# Mutating a minibinder against a Bacillaceae ROK family protein

The target is a ROK family protein from Bacillaceae.

Target sequence: MLGSIEAGGTKMNCAIGDEHGNIIKQAQFPTTTPTENMQQLTNFFIENRVKAIGIGAFGPVNVDRNSELYGTILDTPKLAWRFFPFLKTLKDNLKIPIELQSDVNVAALGEAVHGSGKQDRTVLYITIGTGIGGGVVVNKQFLPNAQHPEMGHVWIKRTTDDTAPSNCPFHTDCFEGLASGPAIEKRWNANAKNLPADHPAWEIEANYIAQGVYQMMLAHAPDRIIIGGGVMKQPQLLPKIKQHIKAQLNGYAYYQALANLDDTIVLPALGDNAGLVGGLVFAAQIEKTPSA

Starting minibinder: GAEERRRALEELKRRLYQIADEAGDGNASDEDFERAARETVEFIRDNLGDERLQRMATAQVKYDRDRGFTMRETADILANFAENVM

In silico complex, binder last:
């Protein structure tokens, strides 16, 4: 059996399952203190004899395997978690192979192996929710980047009438600052789920998502683009996003996936389980690596 | 034993916050950060022995300095680190 951890700022999700993406047991704990959460995670896996664990972590966390700080928490507003050696503590407690990647990379891996991307070489996974992030998997492997690319903070162009402040504390015009769930709520002074399907918000949102996706599409040349996250639960968005991307391409569809956006740009087949399933796939890869 | 390690932790915290108090609210010097790293590394070496944790403490101080953290912020982080790994 294999283990999976989805480590977030508000909750810790964990699962036990197999390399085929079948979840046998799972648990969820609120993110509280390092001591409490490490005990909860350690107890969950000790009782079930897992062979390896794959971790998908919501930032900020160091994902650089060559860094002395690999697997440590970075600049979180939760001071007790800053500099906590999350990965090392679990490795010391469980004494099994454990490795860590960003949550969006692990979700991309889950979709690339068992989801919407299973027939594709290069899979791009983008999440639109409380924040915006992206992950890329090629040939069912993570890219060997030293640092996690912050796709959610590329610049995009505001529509003429949009004067609402960015929801990003750093940037006035970044992808996350203009298109995240909180950015929608700030722009319209309303909870996004309460906006009707024909509200003008959704055309603006689709425009902004399309701009971010377009840049990542040209930068990574993916065969499959998967757009998840809570904002994407609005069913009118995906068709509008595709229309805006097609307009931005303006005929510059130089490879097959760009010429067929209806097939290329999809929702996650694994839904909310992409991260947990991705962690099981990751754990299987870790188990197969000798002495690593 | 455990009581000796607890006393060593409280002494480390006192020294870290003394460095922070001496640095004030302004930009801490490279020497202030180096002192904080040495105090934390010595605590880990003497009470835990874990060489990886010693290297992690040094790397964390470099990270904090490069990011422009105040000495107070770094002292809080190192104190929390030491408590969490003990």
């Amino acid at each position: 059996m294999l283990g999976s951890i989805e480590a977030g700022g508000t909750k810790m999700n964990c699962a036990i399952g197999d390399e085929h993406g079948n979840i046998i047991k799972q648990a969820q704990f609120p993110t509280t203190t390092p001591t409490e959460n490490m005990q909860q995670l350690t107890n969950f896996f000790i009782e079930n004899r897992v062979k390896a664990i794959g971790i998908g972590a919501f930032g900020p966390v160091n994902v650089d395997r060559n860094s002395e700080l690999y697997g440590t928490i970075l600049d979180t507003p939760k001071l007790a978690w800053r500099f906590f050696p999350f990965l090392k503590t679990l490795k010391d407690n469980l004494k099994i192979p454990i490795e860590l990647q960003s949550d969006v990379n692990v979700a991309a891996l889950g979709e690339a192996v068992h989801g919407s991307g299973k027939q594709d070489r290069t899979v791009l996974y983008i999440t639109i929710g409380t924040g915006i992030g992206g992950g890329v998997v090629v040939n069912k492997q993570f890219l060997p980047n030293a640092q996690h690319p912050e796709m959610g903070h590329v610049w995009i162009k505001r529509t003429t009438d949009d004067t609402a402040p960015s929801n990003c504390p750093f940037h006035t015009d970044c992808f996350e600052g203009l298109a995240s769930g909180p950015a929608i709520e700030k722009r319209w002074n309303a909870n996004a789920k309460n906006l009707p399907a024909d509200h003008p918000a959704w055309e603006i949102e689709a425009n902004y998502i399309a701009q971010g996706v377009y840049q990542m599409m040209l930068a990574h040349a993916p065969d499959r683009i998967i757009i998840g996250g809570g904002v994407m639960k609005q069913p009118q968005l995906l068709p509008k996003i595709k229309q805006h991307i097609k307009a931005q391409l303006n005929g510059y569809a130089y490879y097959q996936a760009l010429a067929n956006l209806d097939d290329t740009i999809v929702l996650p087949a694994l839904g909310d389980n992409a991260g947990l399933v991705g962690g099981l796939v990751f754990a299987a890869q870790i188990e197969k690596t000798p002495s690593a | 034993g455990a009581e000796e390690r607890r006393r060593a932790l409280e002494e480390l915290k006192r020294r870290l916050y003394q460095i922070a108090d001496e640095a004030g609210d302004g930009n801490a010097s490279d020497e202030d950060f180096e002192r904080a790293a040495r105090e934390t590394v010595e605590f880990i070496r003497d009470n835990l022995g874990d060489e990886r944790l010693q290297r992690m403490a040094t790397a964390q101080v470099k990270y904090d300095r490069d990011r422009g953290f105040t000495m107070r912020e770094t002292a809080d982080i190192l104190a929390n680190f030491a408590e969490n790994v003990m």

All structures and effects on binding described here come from computation, and none has been measured in an experiment.

## Step 1: Q60I

Binder Q60 sits in helix 3, with its side chain against the aromatic ring of target F83. Changing it to isoleucine is predicted to strengthen binding, so Q60I becomes the running best.

I60 keeps the contact with F83, and a branched hydrocarbon is probably a better partner for that ring than a polar amide, which is costly to shield from water. The neighbors shift too. Binder Y63 now reaches F83 while M56 and F81 leave it, M56 picks up target K88, and binder R67 loses its salt bridge to target D75. Some of the gain may come from this rearrangement.

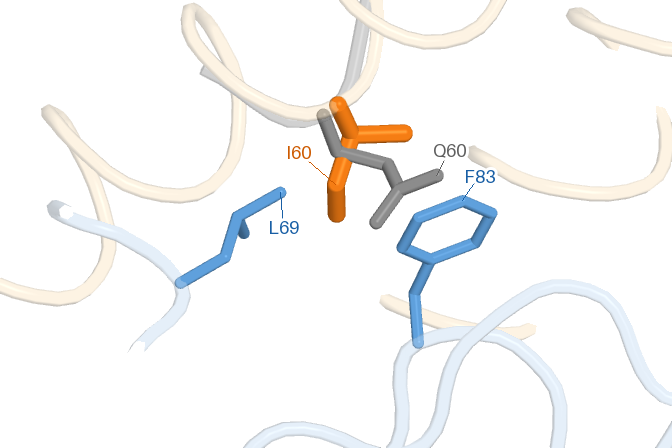
Q60I beside target L69 and F83, with the old side chain in gray, the new one in orange and target residues in blue. Each close-up shows one of several predicted models, with close polar atoms joined by dashes; a bond that most other predictions lack is treated as absent in the text.

## Step 2: Y63A

In the running best, binder Y63 in helix 3 lies against target D75 and F83. With alanine there, the design ranks far lower, and the mutation is dropped.

The complex is no longer predicted with confidence, so there are no new contacts to interpret. Alanine removes the whole phenol ring, and the likely lesson is that the interface depends on the broad surface it offers F83 and the nearby loop.

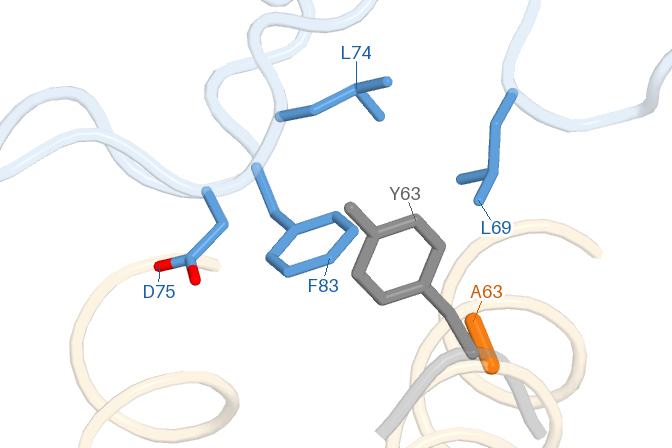
Y63A with target L69, L74, D75 and F83.

## Step 3: L53T

Binder L53, early in helix 3, rests against target K88. Threonine is computed to be unfavorable here, and the leucine stays.

T53 only grazes K88. Binder R52 and M56 also lose their contacts with that lysine, and binder D50 is no longer close to target D92. Although lysine ends in a charge, its stem is hydrocarbon, and leucine probably covers that stem better than the shorter, more polar threonine can.

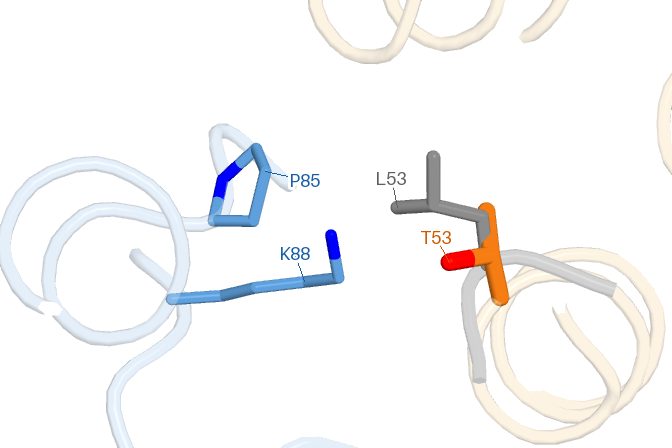
L53T near target P85 and K88.

## Step 4: I60Y

This step puts tyrosine in place of binder I60, which contacts target F83. The variant ranks much worse than the running best and is discarded.

No reliable binding arrangement emerges for it. Pairing an aromatic ring with F83 sounds reasonable, but tyrosine is much longer and more rigid than isoleucine, and it carries a hydroxyl. The space between helix 3 and the target may be too tight for it.

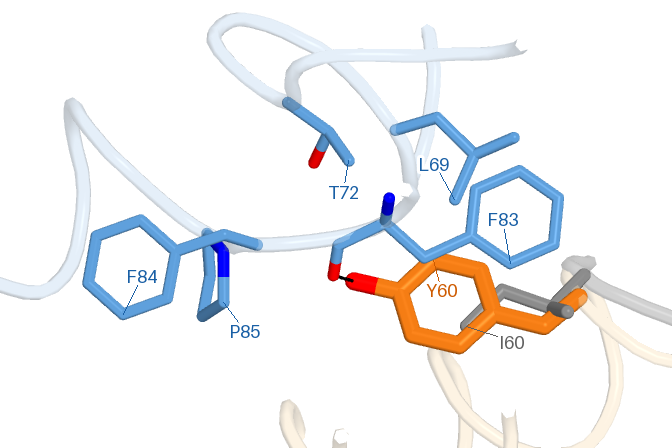
I60Y among target L69, T72, F83, F84 and P85.

## Step 5: I60V

Valine takes one carbon off the same binder isoleucine facing target F83. The ranking is essentially unchanged, and I60 is retained.

V60 still touches F83. Taken together, the variants at this position suggest a preference for a compact, branched, nonpolar side chain, with little riding on isoleucine's extra carbon.

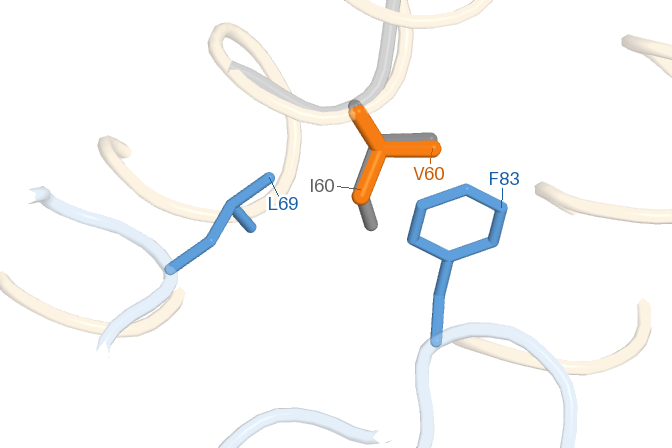
I60V beside target L69 and F83.

## Step 6: A59M

Binder A59 in helix 3 presents its methyl group to target L69. Methionine in its place is predicted to weaken binding sharply, so it is not carried forward.

The prediction gives no dependable placement for this variant. Both residues are nonpolar, which points to size as the problem. If even alanine already reaches L69, a long side chain probably holds the helix away from the target.

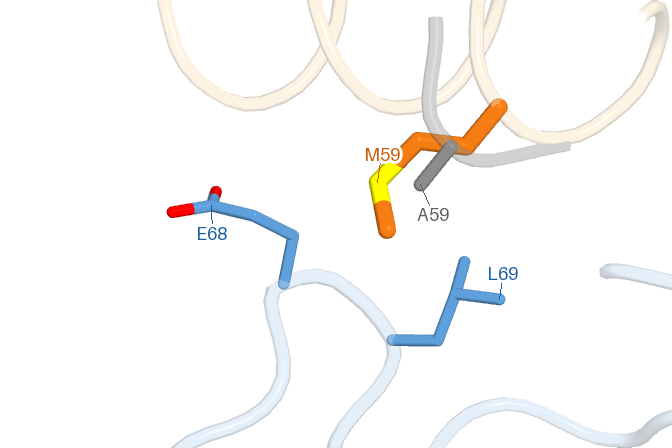
A59M next to target E68 and L69.

## Step 7: L53D

Here an aspartate replaces binder L53, the leucine lying along target K88. The mutation is computed to be strongly unfavorable, and the running best stands.

How the variant would sit on the target is uncertain. An acid near a lysine could form a salt bridge, but only with the right geometry. Aspartate is short, gives up leucine's nonpolar surface and may put its charge beside the lysine's stem instead of its tip.

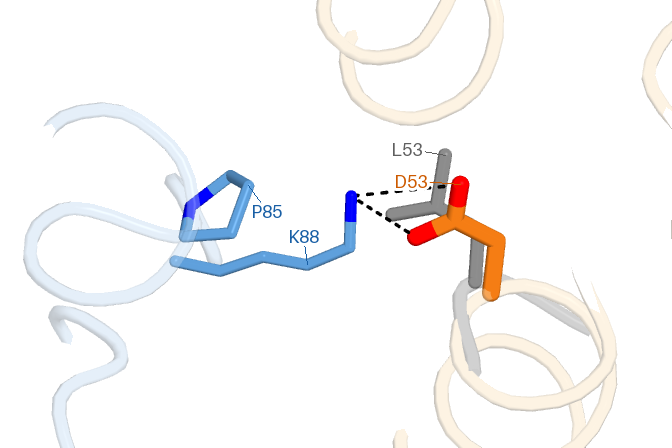
L53D near target P85 and K88.

## Step 8: R14E

Binder R14 is in helix 1 and has no lasting contact with the target. Reversing its charge leaves the design ranking about where it was, and the mutation is not kept.

E14 has no stable partner on the target either, so this position seems too far from the interface for its charge to matter much.

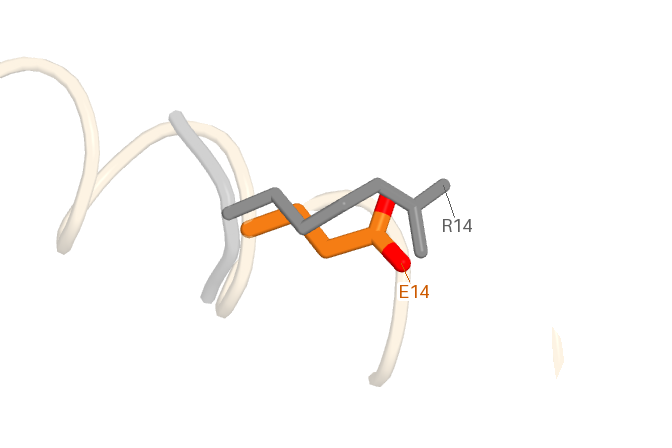
R14E, with no target residue close enough to be drawn.

## Step 9: D50E

Binder D50, in the loop before helix 3, forms a salt bridge with target K88 and also sits near the like charge of target D92. The glutamate variant ranks far lower, so the aspartate remains.

The complex cannot be modelled confidently with E50. The charge is the same, which suggests that geometry matters. An extra methylene could misplace the carboxylate relative to K88, bring it nearer D92 or disturb the binder's own loop.

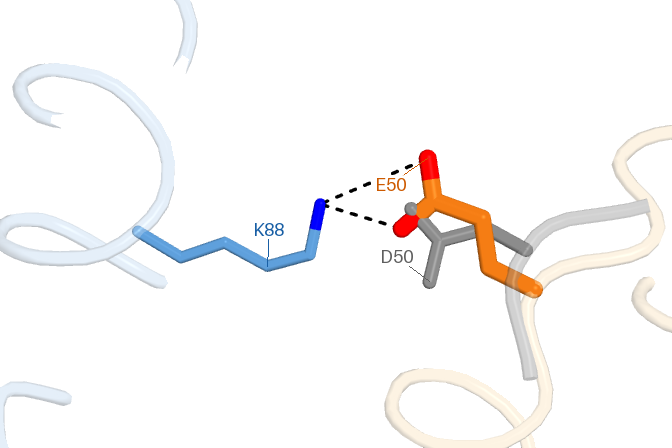
D50E with target K88.

## Step 10: D50S

Serine is next in place of binder D50, the salt bridge partner of target K88. A large loss of binding strength is predicted, and this mutation is also set aside.

Again there is no trustworthy structure of the complex. Serine would remove any repulsion from target D92, but it also gives up the salt bridge. Read alongside D50E, this suggests that the position needs both aspartate's charge and its short reach.

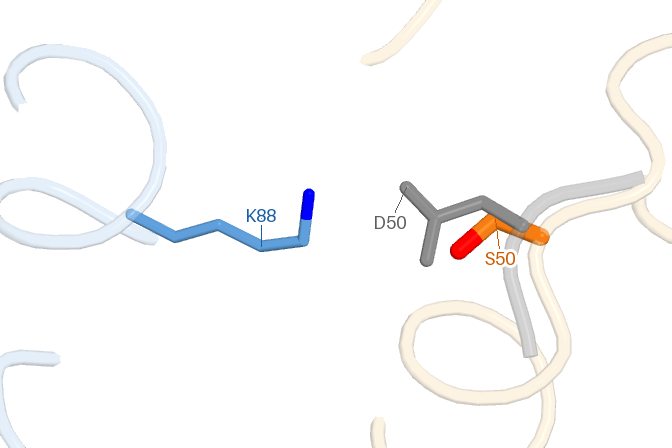
D50S with target K88.

## Step 11: L53K

This mutation swaps binder L53, still in contact with target K88, for a lysine. It ranks much worse, and L53 is kept.

The binder's position on the target is poorly defined in the prediction. Repulsion between the lysines may contribute, but threonine and aspartate also rank lower here. The explanation that fits all of them is the loss of leucine's bulky, nonpolar contact with K88.

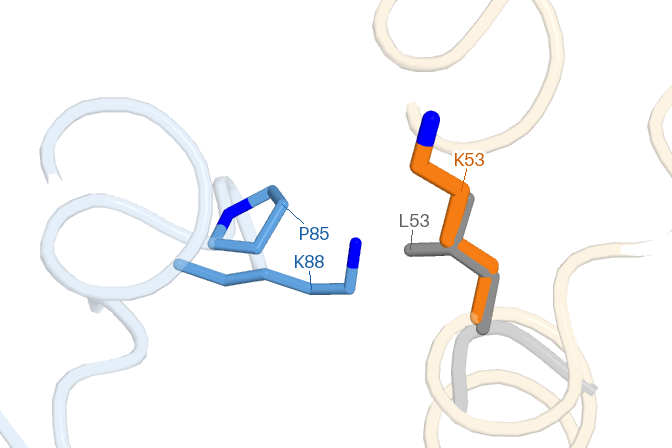
L53K laid onto the earlier design's pose, near target P85 and K88.

## Step 12: R52Q

Binder R52 in helix 3 touches target K88 in the running best. Its salt bridge to target E68, present in the starting design, is no longer seen. Glutamine is computed to be favorable, making Q60I/R52Q the running best.

Q52 still lies against K88. Elsewhere, binder N84 gains a contact with target P34, and binder Y63 loses the one with target D75. A plausible reason for the gain is that glutamine preserves the contact without putting a positive charge next to the lysine.

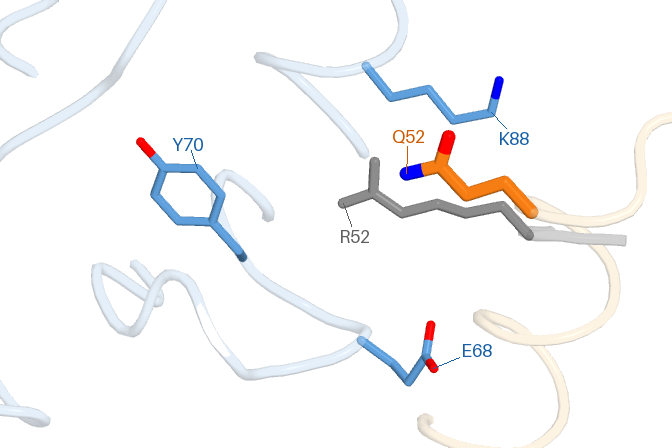
R52Q with target E68, Y70 and K88.

## Step 13: M56I

Binder M56 in helix 3 spans target L69, P85 and K88. Isoleucine makes no appreciable difference to predicted binding, so the methionine stays.

I56 only brushes those residues and target E68. Binder Y63 gains a contact with L69, while binder N80 loses a hydrogen bond to the backbone of target A80. The contacts do not clearly explain why this looser fit ranks as well as methionine.

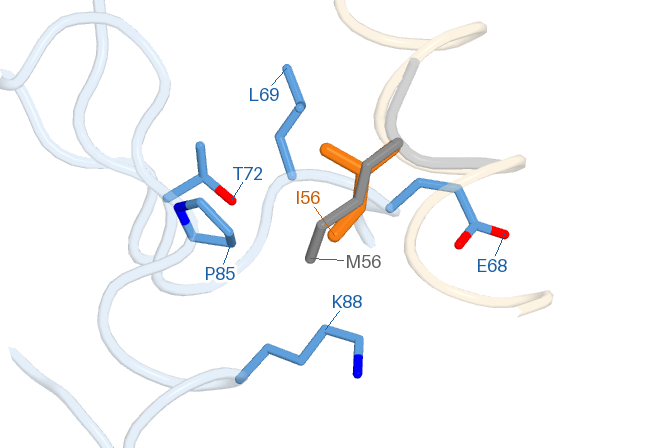
M56I among target E68, L69, T72, P85 and K88.

## Step 14: R45E

Binder R45 belongs to helix 2 and does not consistently touch the target. With glutamate there, the design ranks about the same, and the running best is unchanged.

E45 does not engage the target either. As with R14E, a charge reversal outside the interface appears to have little effect.

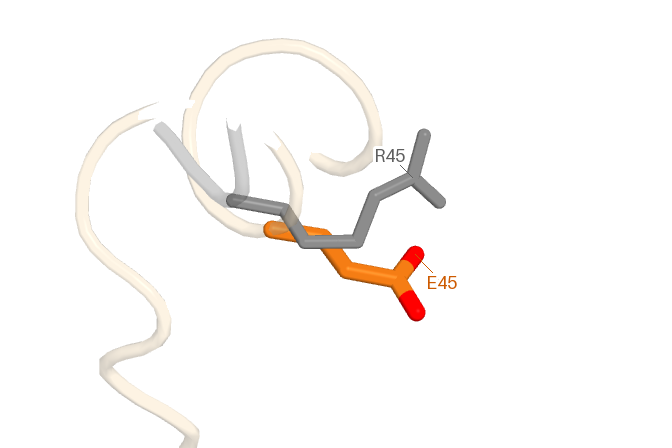
R45E, with no target residue within drawing range.

## Step 15: D64L

Binder D64 in helix 3 makes only marginal contact with target F83. The leucine variant ranks higher and becomes the running best.

L64 settles against F83, joining binder I60 and Y63 around the ring. Binder N80 loses a hydrogen bond to the backbone of target L79, but the added nonpolar contact apparently outweighs that. Moving a carboxylate away from a hydrophobic surface probably helps as well.

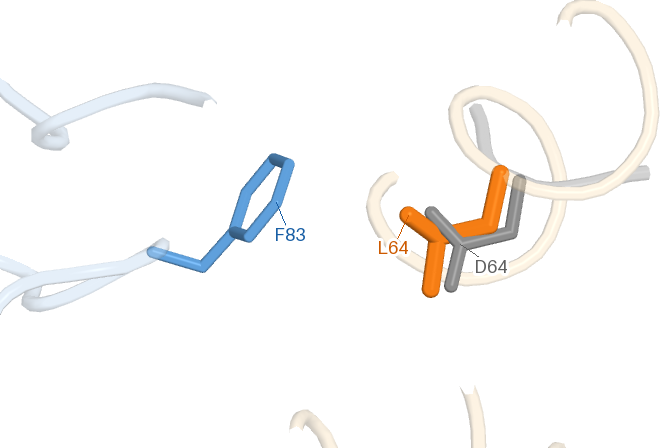
D64L beside target F83.

## The final design: R52Q/Q60I/D64L

The best design overall carries R52Q/Q60I/D64L. It ranks far better than the starting minibinder, and its interface is predicted with confidence.

Final sequence: GAEERRRALEELKRRLYQIADEAGDGNASDEDFERAARETVEFIRDNLGDEQLQRMATAIVKYLRDRGFTMRETADILANFAENVM

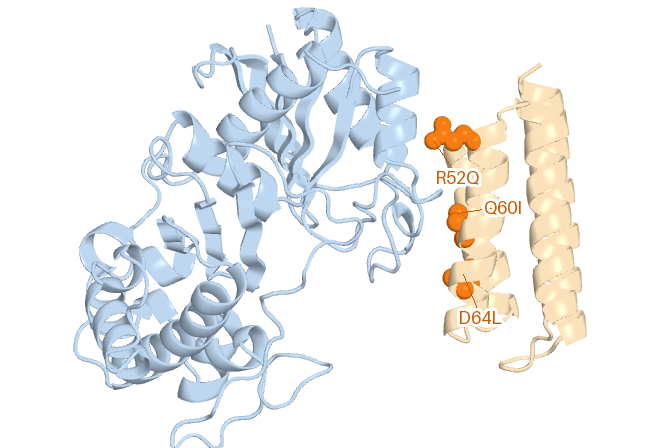
The whole final complex, with the target in pale blue, the binder in pale orange and the side chains that differ from the start as orange spheres.

## What this target wants from a binder

The predictions favor a nonpolar cluster around target F83. That means a compact branched residue at binder position 60 (isoleucine or valine), the tyrosine ring at 63 and leucine at 64. Binder I77, F81 and V85 in helix 4 extend the contact across target R82, F83 and P85, although no step tests them.

Around target K88, they favor aspartate at binder position 50 for the salt bridge, leucine at 53 for nonpolar contact and neutral glutamine over arginine at 52. Position 56 accepts methionine or isoleucine, while 59, facing target L69, is best left small.

The changes to avoid, by these predictions, are extra bulk at 59 or 60, removal of the ring at 63, polar or charged residues at 53, and lengthening or neutralizing D50. Charge reversals at 14 and 45, away from the target, are expected to do little for binding.